A glutamate projects from a helix of the target, an acyl-CoA thioesterase from Actinomycetota, placing a negative charge beside a patch of small nonpolar residues. Our binder, a nanobody of 113 residues, sits over this site.

Target sequence: MTDVDLTDPGGYRHWVAETVRFSDTDMVGHVNNVAFAAYVETGRVAYGMALASEAFDAGTRLNVVLRRLELDFVAEAHYPARLRVGSRLLRLGRTSYTIGTGVFADDRCLATSVGVLVVVGPDGPMPIGGRAREVMTAALP

Starting nanobody: DVQLQASGGGSVQAGGSLRLSCVASQNISDFLFMGWYRQVPGSQRERVALILNGRTLYAGSVEGRFTISRDNAKNSIYLQMNNLKPEDSAVYYCRALVGSDYWGQGTQVTVSS

In silico complex, binder last:
């Protein structure tokens, strides 16, 4: 279903900067696997907020939960490093959507991620409709 | 860090046309979206037109009358506004999102009946 190559930096149109912190590294100087989850989160949250700014009216309180997170570790990173985190929409379901993410040093892919998020209302998962669906459909490949 | 300069506003009679321009200080080819918004004093900014992932979206009130376009070589987007109405009078702002959210200063459009 998903033929997208998340290791290709050319597939992303949303980027945020990240900086490896010294505290992100283990005793041998490699960036901790848990730190990659944090870098991915930085990109995913920023991307989700960017889409939400167009999808919903100002002041809308939106509850979105991360249902599944998959991480693939492609290459090691070291301190210091400047990273960039790319995000893109992969899938739009009825109440859920899937964001793909890549973590890069320049053009070298260090990790990729697939996250499934669910929009939650007072009675549980909530359909994505109206303008939100228009905006997110436009963001699909 | 990205600077946006909007221009092309002015006064026009109802039924007339204007073309707005927004020039970015850096390459726009990687931007997630760019678009036009408008604001009447005392109201919230409202969405007018958007280019997202190569696709265009318009507010219902302007669909068929306004056209957004992009020229990557000039780092610019445009809003062609045809058949203008008095209710289109507002300050028009361009917006770009590339990770951070950037707004231009705005350009006034005044449509007289």
């Amino acid at each position: 279903m998903t033929d997208v190559d998340l290791t290709d930096p050319g597939g992303y149109r949303h980027w945020v900067a990240e900086t490896v912190r010294f505290s992100d590294t283990d005793m041998v100087g490699h960036v901790n696997n848990v730190a990659f989850a944090a870098y991915v989160e930085t990109g995913r949250v920023a991307y989700g907020m960017a889409l939400a700014s167009e999808a919903f009216d100002a002041g809308t309180r939106l509850n979105v939960v991360l249902r599944r997170l998959e991480l693939d570790f492609v290459a090691e990173a070291h301190y210091p490093a400047r990273l960039r985190v790319g995000s893109r929409l992969l899938r739009l379901g009825r109440t859920s959507y899937t964001i793909g993410t890549g973590v890069f040093a320049d053009d070298r892919c260090l990790a990729t991620s697939v996250g499934v998020l669910v929009v939650v209302g007072p009675d549980g998962p909530m359909p994505i409709g109206g303008r939100a669906r228009e905006v997110m459909t436009a963001a699909l490949p | 860090d990205v600077q946006l300069q909007a221009s092309g506003g002015g006064s026009v009679q109802a039924g007339g046309s204007l073309r707005l321009s927004c020039v970015a200080s850096q390459n726009i080819s990687d931007f997630l979206f760019m678009g036009w918004y408008r604001q009447v004093p005392g109201s919230q900014r409202e969405r007018v037109a958007l280019i997202l992932n190569g696709r265009t979206l318009y507010a219902g009130s302007v669909e068929g009358r306004f056209t957004i376009s992009r020229d990557n070589a000039k780092n610019s987007i445009y809003l062609q506004m045809n058949n203008l109405k008095p209710e289109d009078s507002a300050v028009y702002y361009c917006r770009a999102l590339v990770g951070s959210d950037y707004w231009g200063q705005g350009t006034q459009v005044t449509v007289s009946s």

All structures and binding effects here are model predictions, and experiments might show something different. Residues are numbered sequentially along each chain, without an antibody numbering scheme.

That glutamate is target Glu54, and binder Phe33, Tyr37, Arg47, Leu50 and Arg95 surround it at the outset. Each variant is made from the incumbent, the best design so far, and compared with it.

## Variant 1: N53V

Q: Is the N53V variant, altered in CDR2, predicted to bind more strongly or more weakly than the starting design?

A: Far more weakly, by prediction. Binder Asn53 rests against target Ala139 and hydrogen-bonds to the backbone of Ala139 and Leu140. Valine has no polar side-chain atoms to do this, which may explain why the variant finds no reliable binding position.

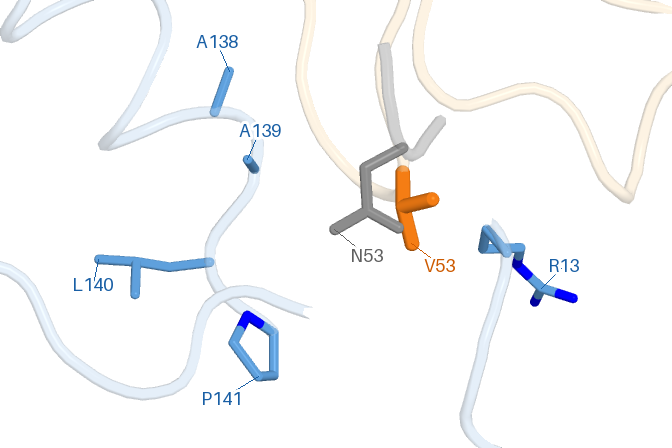
N53V, with the old side chain in gray, the new one in orange, and target Arg13 and Ala138 through Pro141 in blue. Here and below, any dashes link polar atoms that lie close in one sampled model; the text goes by what most predictions agree on, which may be fewer bonds.

## Variant 2: G99N

Q: Does G99N, in CDR3, outperform the incumbent in modelled binding?

A: No, it underperforms in the model. Binder Gly99 grazes target His14 and Trp15, while asparagine brushes only Trp15 and adds no hydrogen bond to the target. The loop may need glycine's small size or backbone freedom.

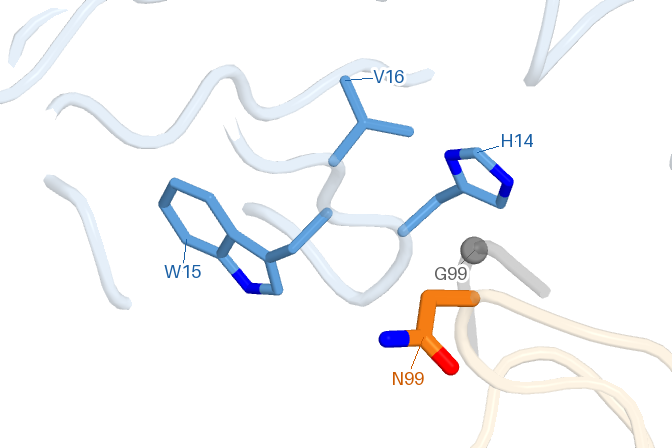
G99N beside target His14, Trp15 and Val16.

## Variant 3: G99Y

Q: What is the expected binding outcome of G99Y?

A: Probably much diminished binding. Glycine's light touch on target His14 and Trp15 gives way to a complex that cannot be placed with confidence. If this spot is cramped, an aromatic ring would plausibly cost more than asparagine does.

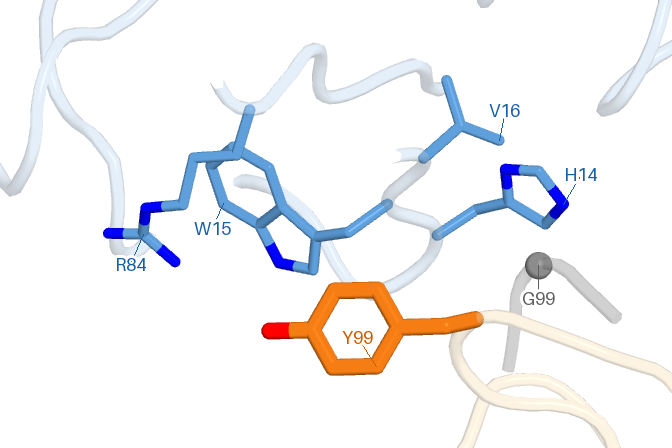
G99Y with target His14, Trp15, Val16 and Arg84.

## Variant 4: R55A

Q: Which way does affinity move with R55A, in CDR2?

A: Predicted affinity moves sharply downward. Binder Arg55 lies against target Ala138 and hydrogen-bonds to the backbone of Ala138, Leu140 and Pro141, where a helix ends. Such ends expose carbonyl oxygens that suit a positively charged donor. Alanine offers them nothing, and no dependable binding mode emerges.

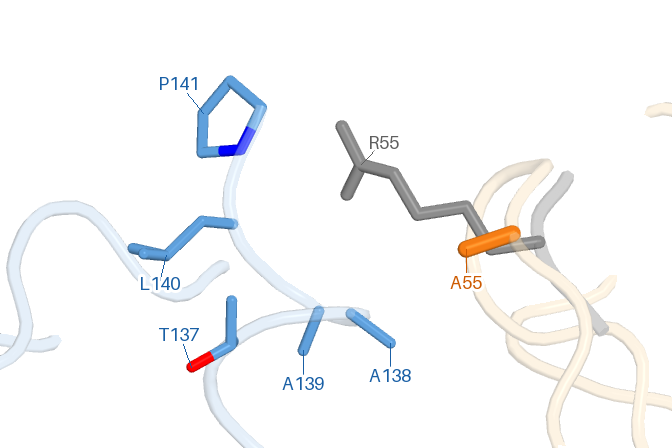
R55A alongside target Thr137 through Pro141.

## Variant 5: L50H

Q: Is complex formation favoured or disfavoured by L50H, in CDR2?

A: Strongly disfavoured, as computed. Binder Leu50 presses against target Glu54. Histidine might seem a natural partner for a glutamate, but the variant has no convincing placement. Its rigid, polar ring may fit poorly among the binder side chains already gathered there.

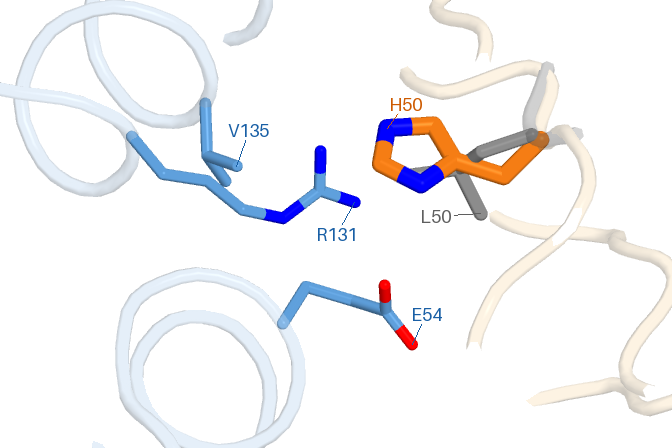
L50H laid onto the earlier design's pose, with target Glu54, Arg131 and Val135.

## Variant 6: V98L

Q: Does V98L, in CDR3, show enhanced affinity over the incumbent?

A: No, its predicted affinity is diminished. Binder Val98 only skims target Trp15. Leucine reaches target Arg13 too, but both contacts are faint, so the extra hydrocarbon apparently buys no useful packing. The contacts do not explain the decline itself.

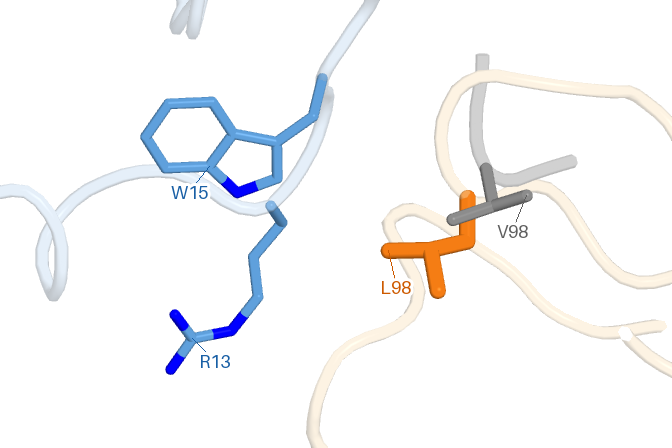
V98L near target Arg13 and Trp15.

## Variant 7: D30K

Q: Is the D30K variant, altered in CDR1, a stronger or weaker binder than the incumbent?

A: Stronger in the prediction, so it becomes the incumbent. Both aspartate and lysine make only glancing contact with target Arg13, but elsewhere binder Asn53 gains a hydrogen bond to that arginine. Simple charge pairing would prefer aspartate, so the benefit may be indirect.

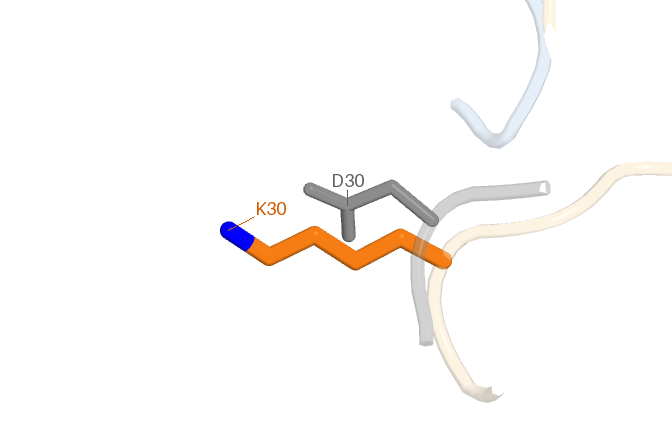
D30K, with no target residue close enough to be drawn.

## Variant 8: G54D

Q: Does G54D, in the binder's CDR2, outperform the incumbent at binding?

A: Yes, it is predicted to, and D30K+G54D is carried forward. Binder Gly54 scarcely meets target Arg13, whereas aspartate forms a salt bridge with it. Binder Asn53 trades its earlier hydrogen bond to Arg13 for one made through its own backbone, and loses its bond to the backbone of target Leu140. Binder Arg47 also loses its bond to the backbone of target Glu54. The new charge pair seems to outweigh these losses.

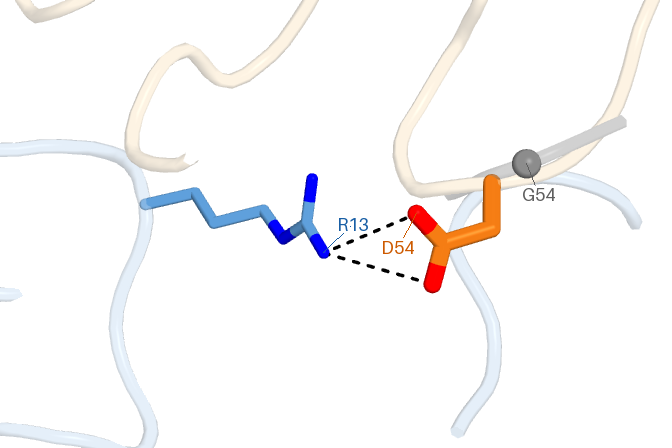
G54D with target Arg13.

## Variant 9: F33P

Q: What binding outcome should we expect from F33P, in CDR1?

A: Probably a large loss of binding. Binder Phe33 leans on target Glu54, and with proline the nanobody settles into no trustworthy position. Proline removes the aromatic surface and restricts the backbone, and either change could be responsible.

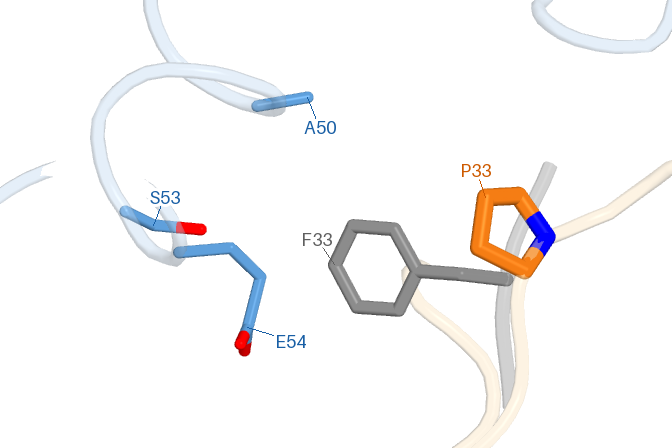
F33P laid onto the earlier design's pose, with target Ala50, Ser53 and Glu54.

## Variant 10: L57Q

Q: In which direction does L57Q, in CDR2, shift affinity?

A: Steeply downward, in the model. In the incumbent, binder Leu57 covers target Glu134, Val135 and Ala138 along one face of a helix. Glutamine leaves the complex poorly defined, perhaps because its amide is costly to bury against this largely nonpolar patch.

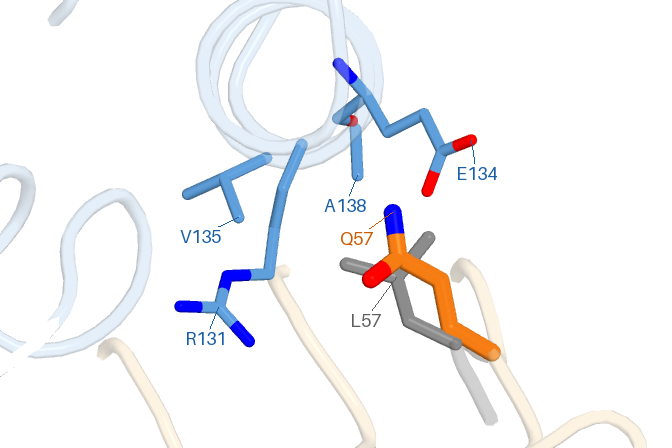
L57Q with target Arg131, Glu134, Val135 and Ala138.

## Variant 11: N53S

Q: Does N53S favour or disfavour complex formation?

A: It is predicted to disfavour it heavily. Binder Asn53 now nestles against target Arg13 and Ala139, bonds to Arg13 through its backbone, and hydrogen-bonds to the main chain of target Ala138 and Ala139. Serine, like valine, gives no credible complex. Polarity alone seems insufficient, and the amide's reach and shape probably matter.

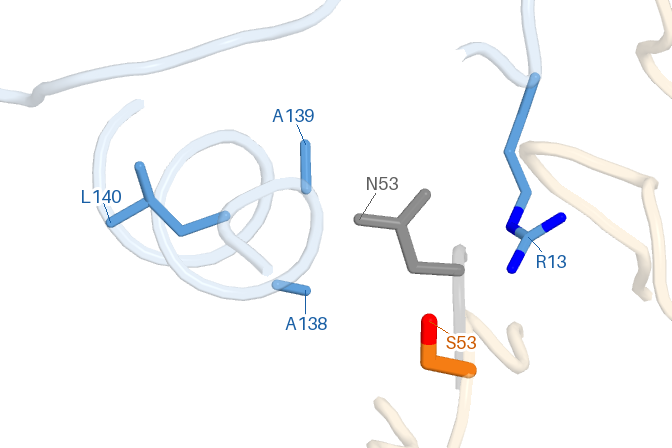
N53S with target Arg13, Ala138, Ala139 and Leu140.

## Variant 12: L97F

Q: Is affinity enhanced over the incumbent by L97F, in CDR3?

A: No, computed affinity is diminished. Binder Leu97 sits against target Ala50. Phenylalanine keeps that contact and adds target His14, while binder Arg47 regains its hydrogen bond to the backbone of target Glu54. These gains leave the result unexplained: more contact need not mean a better fit.

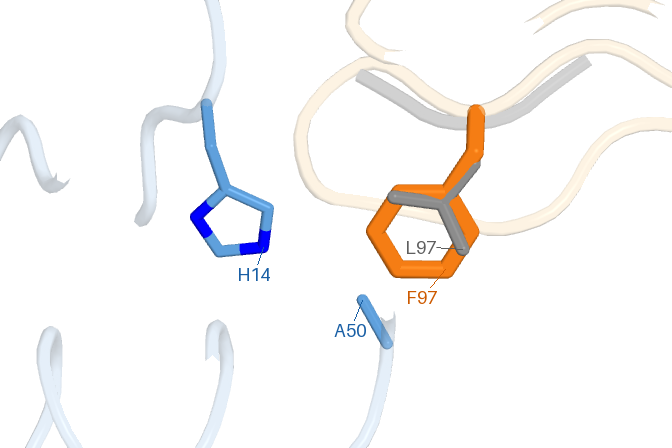
L97F with target His14 and Ala50.

## Variant 13: F33K

Q: Does F33K make a stronger or weaker binder than the incumbent?

A: A far weaker one, by prediction. Lysine could in principle pair with target Glu54, which the phenylalanine ring touches, yet no well-defined complex results. Taken with proline, this suggests that the position needs a broad nonpolar surface. Binder Arg95 already supplies a countercharge for the glutamate.

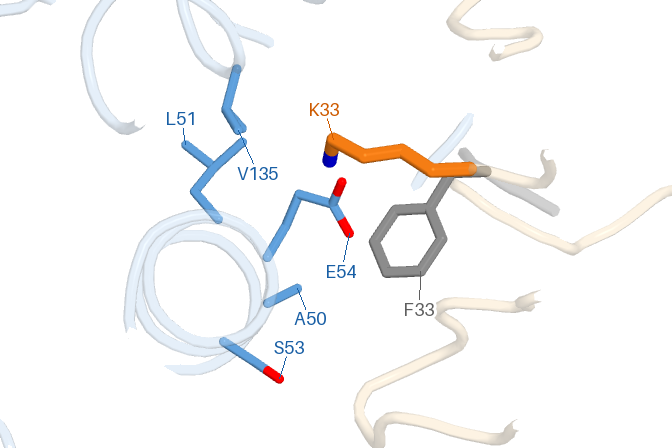
F33K with target Ala50, Leu51, Ser53, Glu54 and Val135.

## Variant 14: G99T

Q: Does the G99T variant outperform the incumbent at binding?

A: No, it is modelled to underperform. Threonine retains only a faint contact with target Trp15 and loses glycine's touch on His14. The incumbent's backbone-to-backbone hydrogen bond between binder Val98 and target Trp15 also disappears. As with asparagine and tyrosine, adding a side chain may disturb how the loop lies.

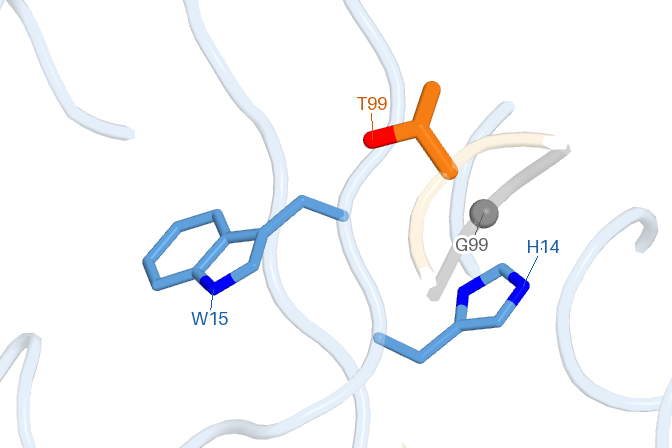
G99T beside target His14 and Trp15.

## Variant 15: V98R

Q: What is the expected effect of V98R on binding?

A: Probably improved binding, and the mutation is kept. Arginine preserves the main-chain hydrogen bond with target Trp15 and also lies against that tryptophan. Its long side chain and flat, charged tip may suit an aromatic ring better than valine or leucine can. Binder Phe33 gains contact with target Ala50, although binder Asn53 loses its hydrogen bonds to target Arg13 and Ala138, and binder Arg55 loses its bond to the backbone of target Thr137.

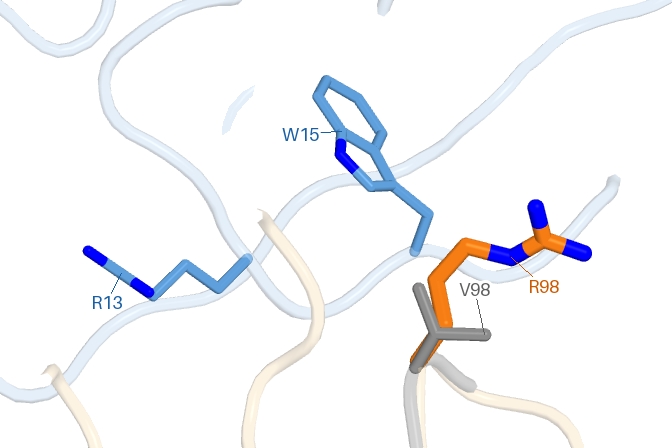
V98R with target Arg13 and Trp15.

## What this target wants

The best design is D30K+G54D+V98R. It is predicted to bind far better than the start, and its interface is modelled with confidence.

Final nanobody: DVQLQASGGGSVQAGGSLRLSCVASQNISKFLFMGWYRQVPGSQRERVALILNDRTLYAGSVEGRFTISRDNAKNSIYLQMNNLKPEDSAVYYCRALRGSDYWGQGTQVTVSS

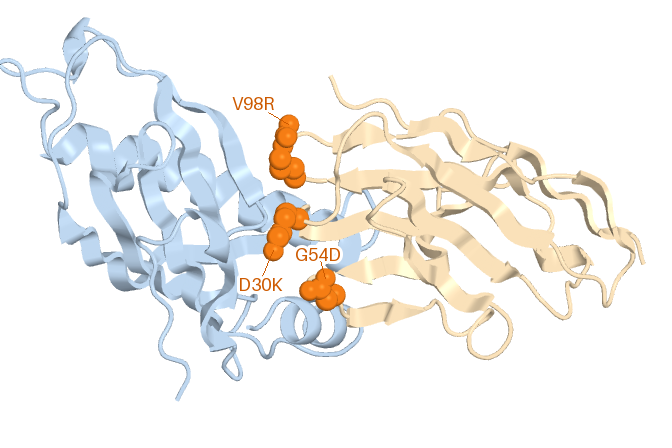
The final complex, with the target in pale blue, the binder in pale orange, and the side chains of D30K+G54D+V98R as orange spheres.

The predictions favour enclosing target Glu54 with nonpolar binder residues, Phe33 and Leu50. Binder Tyr37 adds a hydrogen bond to it, and Arg47 and Arg95 add salt bridges, though no variant tests these positions.

Along the target's last helix, the predictions favour a leucine at binder position 57 for packing, with an asparagine at 53 and an arginine at 55 to bond to the exposed backbone. Near target Arg13 and Trp15, they favour an acid at binder position 54, an arginine at 98 and a glycine at 99. Lysine is preferred to aspartate at binder position 30, for unclear reasons.

By the same predictions, the binder changes to avoid are polar replacements at 33, 50 and 57, proline at 33, shorter side chains at 53 and 55, phenylalanine at 97, leucine at 98, and added bulk at 99.